# Tuning a minibinder against a bacterial CENP-V/GFA protein

The target is a bacterial CENP-V/GFA domain-containing protein: MLNGSCLCGRVAYTVDGPLADVVNCHCAMCRKAHGAAFRTRATVRAEHFAFVRGESDITWYSSSPGNYRGFCSACGTPLLSRFDQTPDVYALPLGALDDDPGVKAACHVYVAHKAPWHDITDDLPRHPEGRPGH

The starting design is a 76-residue minibinder: DELLIQLIPQLFETKRRIKETKRKIKALEAKGPSGREKRELARLKSHLKYLQRQFKHKKRFIKRYAKREAEKAARA

The predicted pose of the binder on its target:
């Protein structure tokens, strides 16, 4: 089981199941939402995820119709994204995990929107937009 | 068990939020929403579906976890 929490500790969750589709996302929304050069995120089945503390302290922001980004209302830590079209899958930013998930990003996506002040130095595949076939 | 002590209150909080969200939807529908209010109604309905799924998943998560912990205790 993997545990995650926000910076202030008000919100905590546990994951009891596999993480999939690990990517570094360079899109402008991910950069703004995380205050970072990119977001490393996995997908997880909703049935394998549970908030264990502070679920009512999450604010949900709709970045586009049917897409919601959840963050701690007190400290702003981004914790989870959910999607109306795929409600059984969550996107999980890895930055809030307290445990090593044992997985790494498989690629970079949306590198056409990469922060101009950041250089990618690894050999992972780079996709200008989303992953082909995903 | 410390995890069950944490999970069970979260399950009841989800149930409370389902009731609250249903009340907000009913109130907004009763006054004949238009424009921005129709968009807010759609957002609330989406959120209600999310909460109902979370309640179901939390119950399943708790059941699966409790069974696993009971099996560990039986082997000790």
């Amino acid at each position: 089981m993997l545990n995650g929490s926000c910076l202030c500790g008000r919100v905590a969750y546990t994951v009891d199941g596999p993480l999939a589709d690990v990517v570094n996302c360079h899109c402008a929304m991910c950069r703004k939402a995380h205050g970072a050069a990119f977001r490393t995120r996995a997908t997880v089945r909703a049935e394998h995820f549970a908030f264990v503390r502070g679920e009512s302290d999450i604010t949900w922001y709709s970045s586009s119709p049917g897409n919601y980004r959840g963050f701690c209302s007190a400290c702003g830590t981004p914790l989870l994204s959910r999607f109306d079209q795929t409600p059984d899958v969550y996107a999980l930013p890895l930055g809030a995990l307290d445990d090593d998930p044992g997985v790494k990003a498989a690629c970079h996506v949306y590198v056409a929107h990469k922060a101009p002040w950041h250089d990618i130095t690894d050999d992972l595949p780079r996709h200008p937009e989303g992953r082909p076939g995903h | 068990d410390e995890l069950l002590i944490q999970l069970i209150p979260q399950l009841f909080e989800t149930k409370r939020r389902i009731k609250e969200t249903k009340r907000k939807i009913k109130a907004l529908e009763a006054k004949g929403p238009s424009g921005r209010e129709k968009r807010e109604l759609a957002r609330l309905k989406s959120h209600l579906k999310y909460l109902q799924r979370q309640f179901k998943h939390k119950k399943r998560f708790i059941k699966r976890y409790a069974k696993r912990e009971a099996e560990k205790a039986a082997r000790a």

The binder lays two helices across the site. The first runs past the target's Met1, Val52 and Arg53. The second crosses a largely aromatic patch around the target's Trp60 and Tyr90, the stretch from Ala46 to Ala50, and several acidic loop residues. All structures and outcomes here are computed rather than measured, so real binding may differ.

Each design swaps residues in the best binder so far, called the parent.

## 1. Positions 43, 50 and 68

This design puts leucine in place of Arg43, histidine in place of Tyr50 and lysine in place of Arg68. Arg43 grazes the target's Tyr68, Tyr50 rests against its Trp60, Arg82 and Tyr90, and Arg68 forms a salt bridge with its Asp16. What happens to predicted binding?

Result: Decline, and a steep one. No reliable bound arrangement emerges. The smaller, more polar histidine may suit the aromatic patch poorly, but no swap is isolated here.

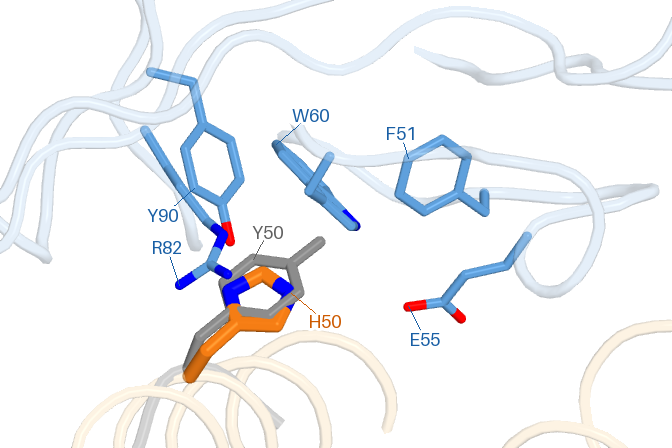
Histidine (orange) in place of Tyr50 (gray), with target residues including Trp60, Arg82 and Tyr90 in blue. Each close-up shows one of several predicted models, with close polar atoms joined by dashes; the discussion ignores those that don't recur across predictions.

## 2. Position 58

The binder's Lys58 pairs its positive charge with the target's Glu55. With histidine in its place, is predicted binding worse than the parent's?

Result: Yes, far worse. The binder has no convincing placement. Histidine is shorter and mostly uncharged at neutral pH, so it probably cannot maintain the salt bridge.

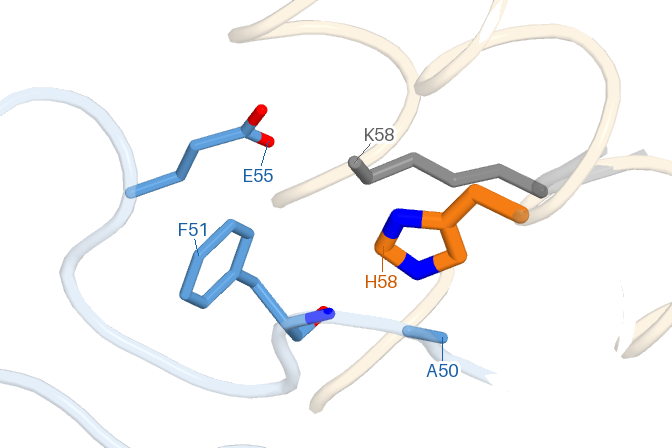
Histidine in place of Lys58, overlaid on the parent's pose near target Ala50, Phe51 and Glu55.

## 3. Positions 7, 14 and 68

Here isoleucine goes in place of the binder's Leu7, glycine in place of its Thr14 and asparagine in place of its Arg68. The old residues respectively lean on target Val52, brush Glu55 and pair with Asp16. Do the swaps weaken predicted binding?

Result: Yes, they do. Ile7 still meets target Val52, but Gly14 and Asn68 make no lasting contact. Despite new hydrogen bonds elsewhere, the binder's Phe61 loses part of its packing. Glycine and asparagine are both poor helix formers, which may contribute.

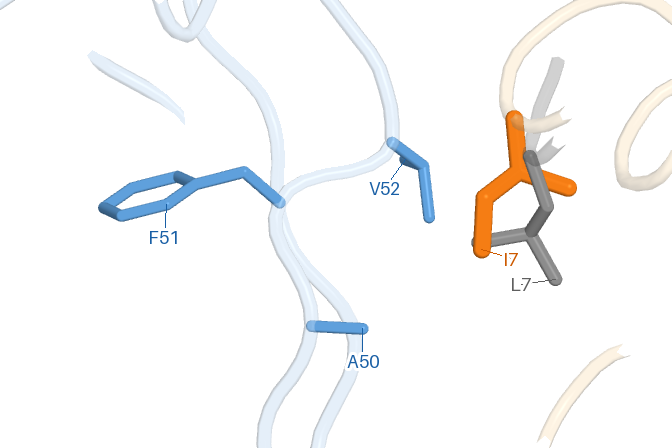
Isoleucine in place of Leu7, beside target Ala50, Phe51 and Val52.

## 4. Positions 10, 54 and 58

Next come serine in place of Gln10, arginine in place of Gln54 and glycine in place of Lys58. Gln10 lies against the target's Val52 and Arg53, Gln54 skims its Phe51, Glu55 and Tyr90, and Lys58 pairs with that same Glu55. What is the predicted effect on binding?

Result: Strongly negative. No dependable complex is found. Losing Lys58 is a plausible cause, given design 2, though the other swaps may add to it.

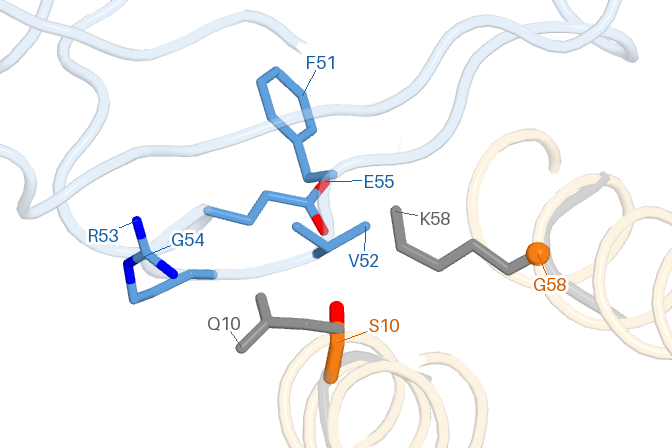
Serine in place of Gln10 and glycine in place of Lys58, overlaid on the parent's pose along target Phe51 through Glu55.

## 5. Position 50

Glutamate goes in place of Tyr50, whose ring sits among the target's Trp60, Arg82 and Tyr90. Is that positive, negative or null for predicted affinity?

Result: Negative, most likely, and by a wide margin. The binder's placement becomes uncertain. Even with the target's Arg82 nearby, a charged carboxylate seems a poor substitute for a broad aromatic face.

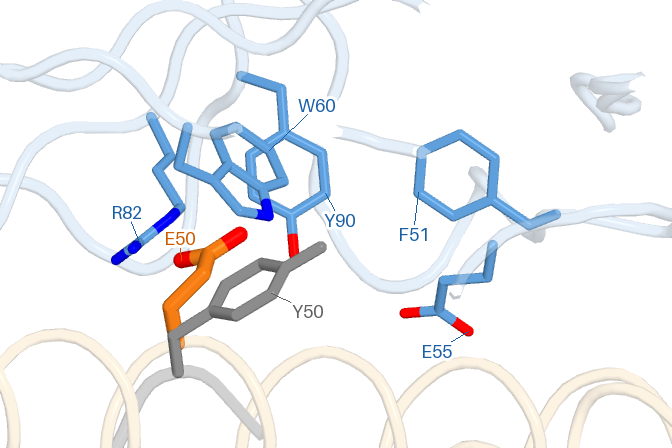
Glutamate in place of Tyr50, overlaid on the parent's pose near target Trp60, Arg82 and Tyr90.

## 6. Position 68

This design has glycine in place of Arg68, the second-helix partner of the target's Asp16. Which word describes the consequence for modelled binding?

Result: Decline, a large one. No trustworthy pose remains. The missing salt bridge need not be the cause, since glycine's flexibility may fray this end of the helix.

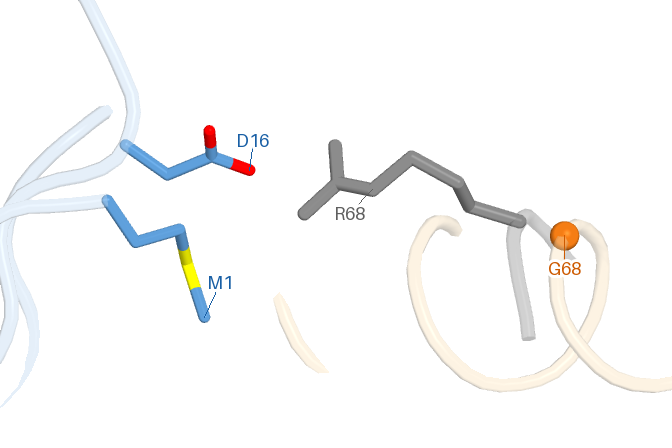
Glycine in place of Arg68, overlaid on the parent's pose near target Met1 and Asp16.

## 7. Position 68

Now lysine goes in place of Arg68, opposite the target's Asp16, with no other swap. Is this design predicted to bind worse than the parent?

Result: No, it is better, and it becomes the parent. Lys68 keeps the salt bridge. The binder's Arg53 gains one with target Asp84, while its Gln10 slips off target Val52. Lysine may allow a more favorable seating, and design 1's decline now points toward its other swaps.

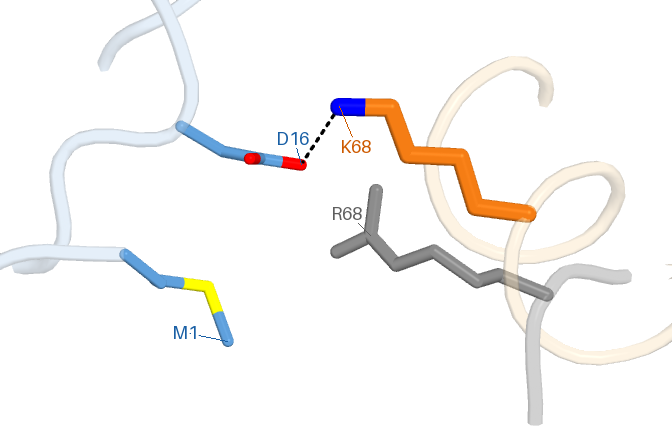
Lysine in place of Arg68, beside target Met1 and Asp16.

## 8. Position 17

Arg17, on the binder's first helix, makes no consistent contact with the target. Does methionine in its place weaken predicted binding?

Result: Yes, severely. The binder can no longer be placed with confidence, and the contacts do not explain why.

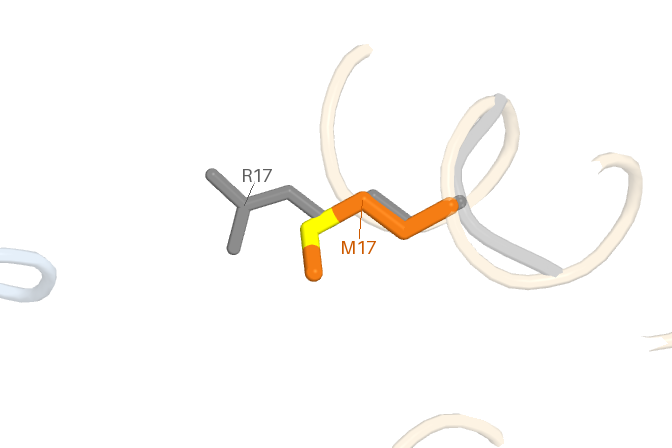
Methionine in place of Arg17, overlaid on the parent's pose, with no target residue close enough to draw.

## 9. Position 57

The binder's His57 touches the target's Ala46 and hydrogen-bonds to the backbone of its Pro87. What is the expected effect on binding of serine in place of His57?

Result: Sharply negative. No clear binding mode appears. Serine is probably too short to reach the target's backbone from here.

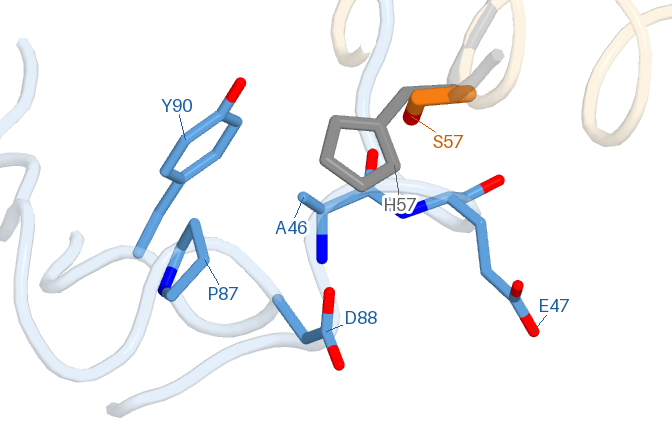
Serine in place of His57, overlaid on the parent's pose near target Ala46, Glu47 and Pro87.

## 10. Position 10

In this parent, Gln10 hydrogen-bonds to the backbone of the target's Phe51. Does serine in place of Gln10 rate as positive, negative or null for predicted affinity?

Result: Null, most likely, so the parent stays. Ser10 keeps the bond and touches target Val52. The pose shifts, bringing the binder's Gln6 and Leu7 onto Val52 too, while its Arg53, His57 and Arg60 lose contacts. Gains on one helix appear to offset losses on the other.

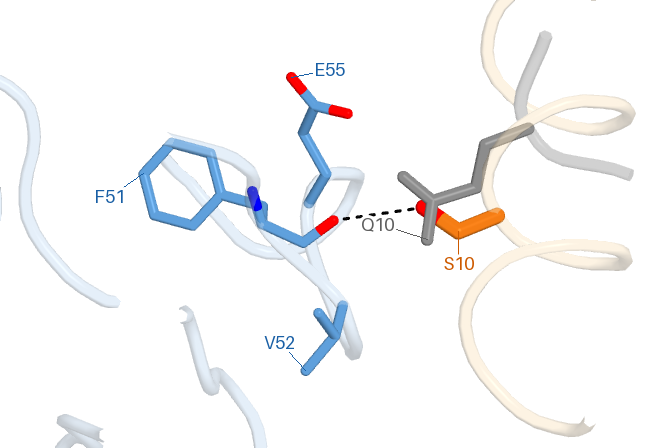
Serine in place of Gln10, beside target Phe51, Val52 and Glu55.

## 11. Position 61

Valine goes in place of Phe61, whose ring spreads over the target's Thr14, Asp16 and Glu47 through Ala50. What follows for predicted binding?

Result: Decline. The drop is large, with no credible complex. A short, branched valine presumably cannot cover the same surface, and it is less comfortable in a helix.

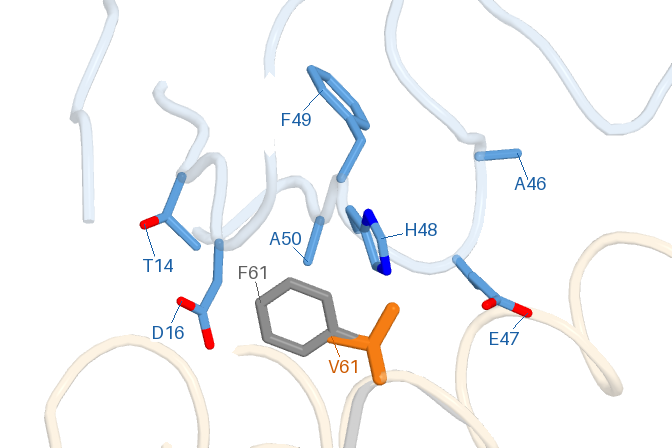
Valine in place of Phe61, overlaid on the parent's pose near target Thr14, Asp16 and Ala46 through Ala50.

## 12. Positions 10, 57 and 68

This design combines serine in place of Gln10, asparagine in place of His57 and arginine in place of Lys68. Gln10 bonds to the target's Phe51 backbone, His57 meets its Ala46 and Pro87, and Lys68 pairs with its Asp16. Is modelled binding worse than the parent's?

Result: No, it is better, and all three swaps carry forward. The pose shifts, with the same first-helix gains as in design 10. Asn57 hydrogen-bonds to the target backbone at Ala46 and Phe49 and rests on Glu47. Arg68 has no stable partner, and the binder's Arg53, Gln54 and Arg60 lose polar contacts. An amide can both donate and accept hydrogen bonds, so Asn57 plausibly helps, but the credit belongs to the combination.

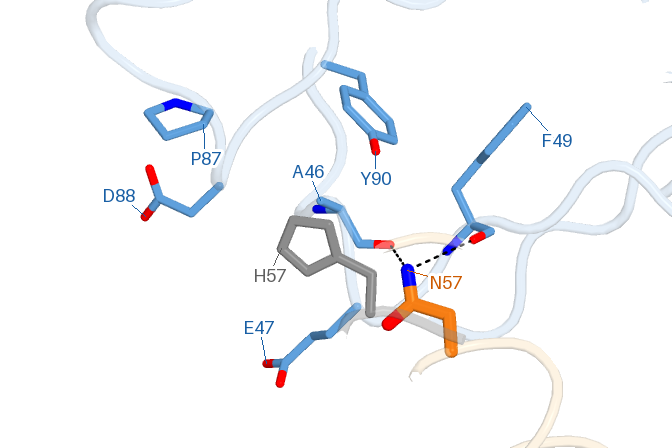
Asparagine in place of His57, beside target Ala46, Glu47, Phe49 and Pro87.

## 13. Position 17

In the new parent, Arg17 lies against the target's Ser56. Does methionine in place of Arg17 weaken predicted binding in this setting?

Result: No, it strengthens it, and the swap is kept. Met17 nestles against target Glu55 and Ser56. The binder's His47 reaches target Trp60, while its Tyr50 loses touch with target Phe51. The contrast with design 8 suggests that methionine helps only once the pose brings this target loop within reach.

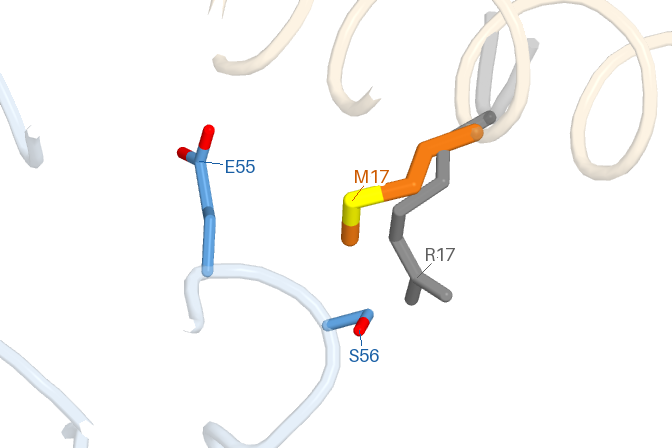
Methionine in place of Arg17, beside target Glu55 and Ser56.

## 14. Position 46

The binder's Ser46 touches the target's Tyr68 and hydrogen-bonds to its Arg82 and Asp84. What effect does tryptophan in place of Ser46 have on computed binding?

Result: Negative, heavily so. Trp46 contacts all three residues and still bonds to Asp84, but this position's hydrogen bonds to Arg82 disappear. New contacts from the binder's Glu13 and His47 do not compensate. The bulky ring probably disturbs a snug polar network.

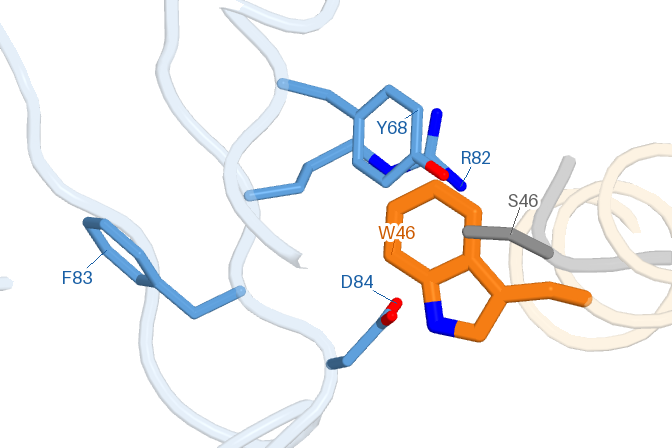
Tryptophan in place of Ser46, beside target Tyr68, Arg82 and Asp84.

## 15. Position 49

Arginine goes in place of Lys49, which has no regular partner on the target. Is the swap positive, negative or null for expected affinity?

Result: Null, most likely, and the parent is unchanged. Arg49 forms a salt bridge with target Asp84, but the attraction may only repay the cost of shedding water and restraining a flexible side chain.

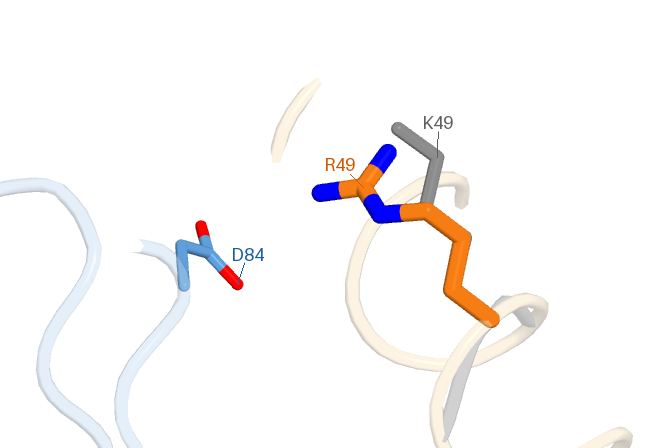
Arginine in place of Lys49, beside target Asp84.

## 16. Position 43

Glutamate in place of Arg43 reverses the charge of a residue leaning on the target's Tyr68. What is the consequence for predicted binding?

Result: None to speak of, so Arg43 stays. Glu43 leans on the same ring, suggesting that this contact depends little on charge.

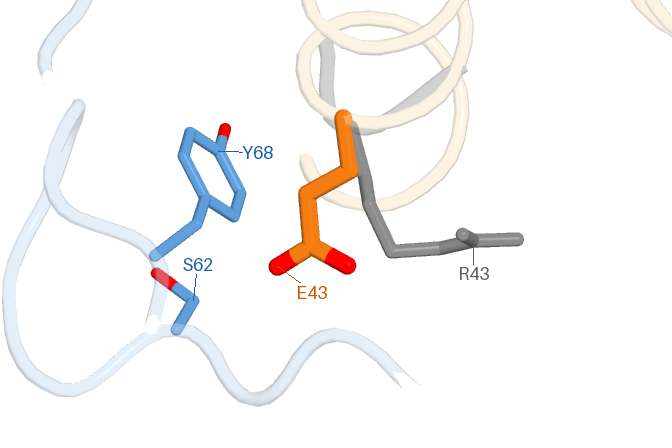
Glutamate in place of Arg43, beside target Ser62 and Tyr68.

## 17. Positions 14, 46 and 57

The binder now gets isoleucine in place of Thr14, alanine in place of Ser46 and arginine in place of Asn57. Thr14 hydrogen-bonds to the target's Glu55, Ser46 to its Arg82 and Asp84, and Asn57 to its Ala46 backbone. Is this design expected to bind worse than the parent?

Result: Yes, much worse. No reliable docked structure emerges. Isoleucine and alanine lack hydroxyl groups, and arginine may be too long for its spot, but their separate effects are unknown.

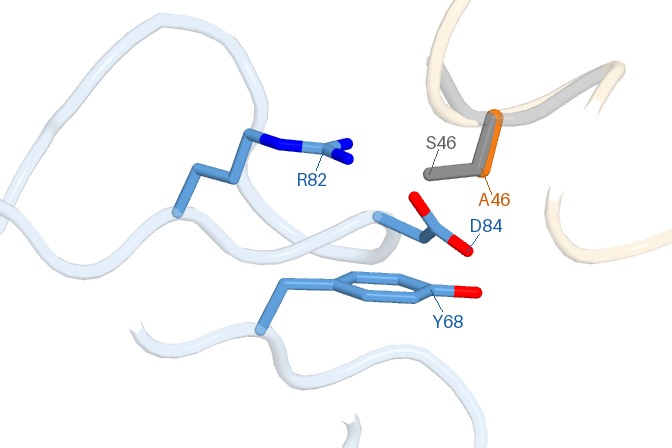
Alanine in place of Ser46, overlaid on the parent's pose near target Tyr68, Arg82 and Asp84.

## 18. Positions 38, 50 and 68

This design has alanine in place of Lys38, phenylalanine in place of Tyr50 and leucine in place of Arg68. Lys38 makes no persistent contact. Tyr50 sits in the aromatic patch and hydrogen-bonds to target Glu55, and in this parent Arg68 again pairs with target Asp16. Do the swaps weaken predicted binding?

Result: No, they strengthen it, and all are kept. Phe50 retains the target's Trp60, Arg82 and Tyr90 as neighbors and adds Phe51 and Leu80, while neither Ala38 nor Leu68 steadily engages the target. The binder's Arg53 trades packing against target Pro87 for a salt bridge with Asp88, and its Gln54 and Asn57 gain contacts. Phenylalanine may fit the greasy patch better, and alanine and leucine favor helices, but no swap is tested alone.

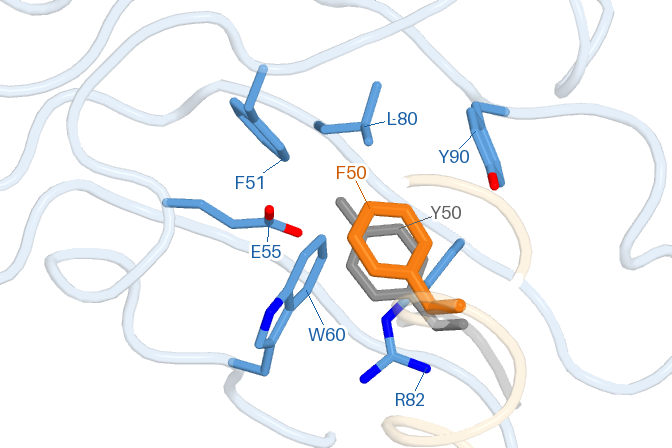
Phenylalanine in place of Tyr50, among target Phe51, Trp60, Leu80, Arg82 and Tyr90.

## What this target wants

Design 18 is the best overall, predicted to bind far better than the start: DELLIQLIPSLFETKRMIKETKRKIKALEAKGPSGREARELARLKSHLKFLQRQFKNKKRFIKRYAKLEAEKAARA

It differs from the start at Ser10, Met17, Ala38, Phe50, Asn57 and Leu68.

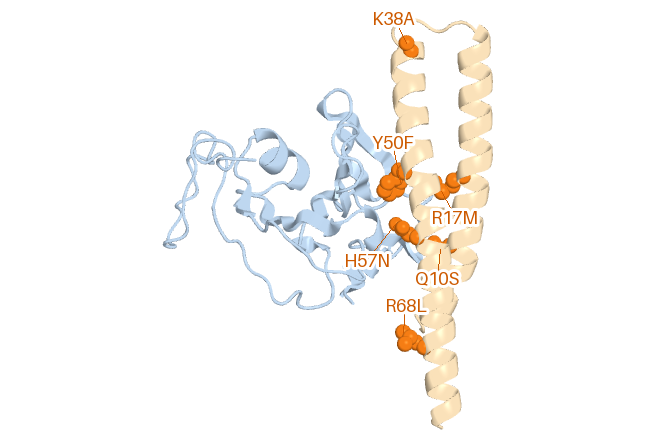
The final complex, with the target pale blue, the binder pale orange and side chains that differ from the start as orange spheres.

The predictions favor two aromatic anchors on the binder's second helix: phenylalanine or tyrosine at 50, against the target's Trp60 and Tyr90, and phenylalanine at 61, over its His48 to Ala50 stretch. Around them, they favor polar side chains of suitable length. Ser46 bonds to target Arg82 and Asp84, Asn57 to the target backbone at Ala46 and Phe49, and Lys58 pairs with target Glu55.

On the first helix, the favored design gathers Gln6, Leu7 and Ser10 around target Val52. Its Met17 is favored only in the shifted pose, beside target Glu55 and Ser56.

Binder positions 43 and 49 show some latitude, and 68 can do without its salt bridge in the final combination. The predictions argue against glutamate at 50, valine at 61, tryptophan at 46, serine at 57, histidine at 58 and glycine at 68. They also favor judging each swap in its current parent, since a shift in pose can accompany a complete reversal of its effect.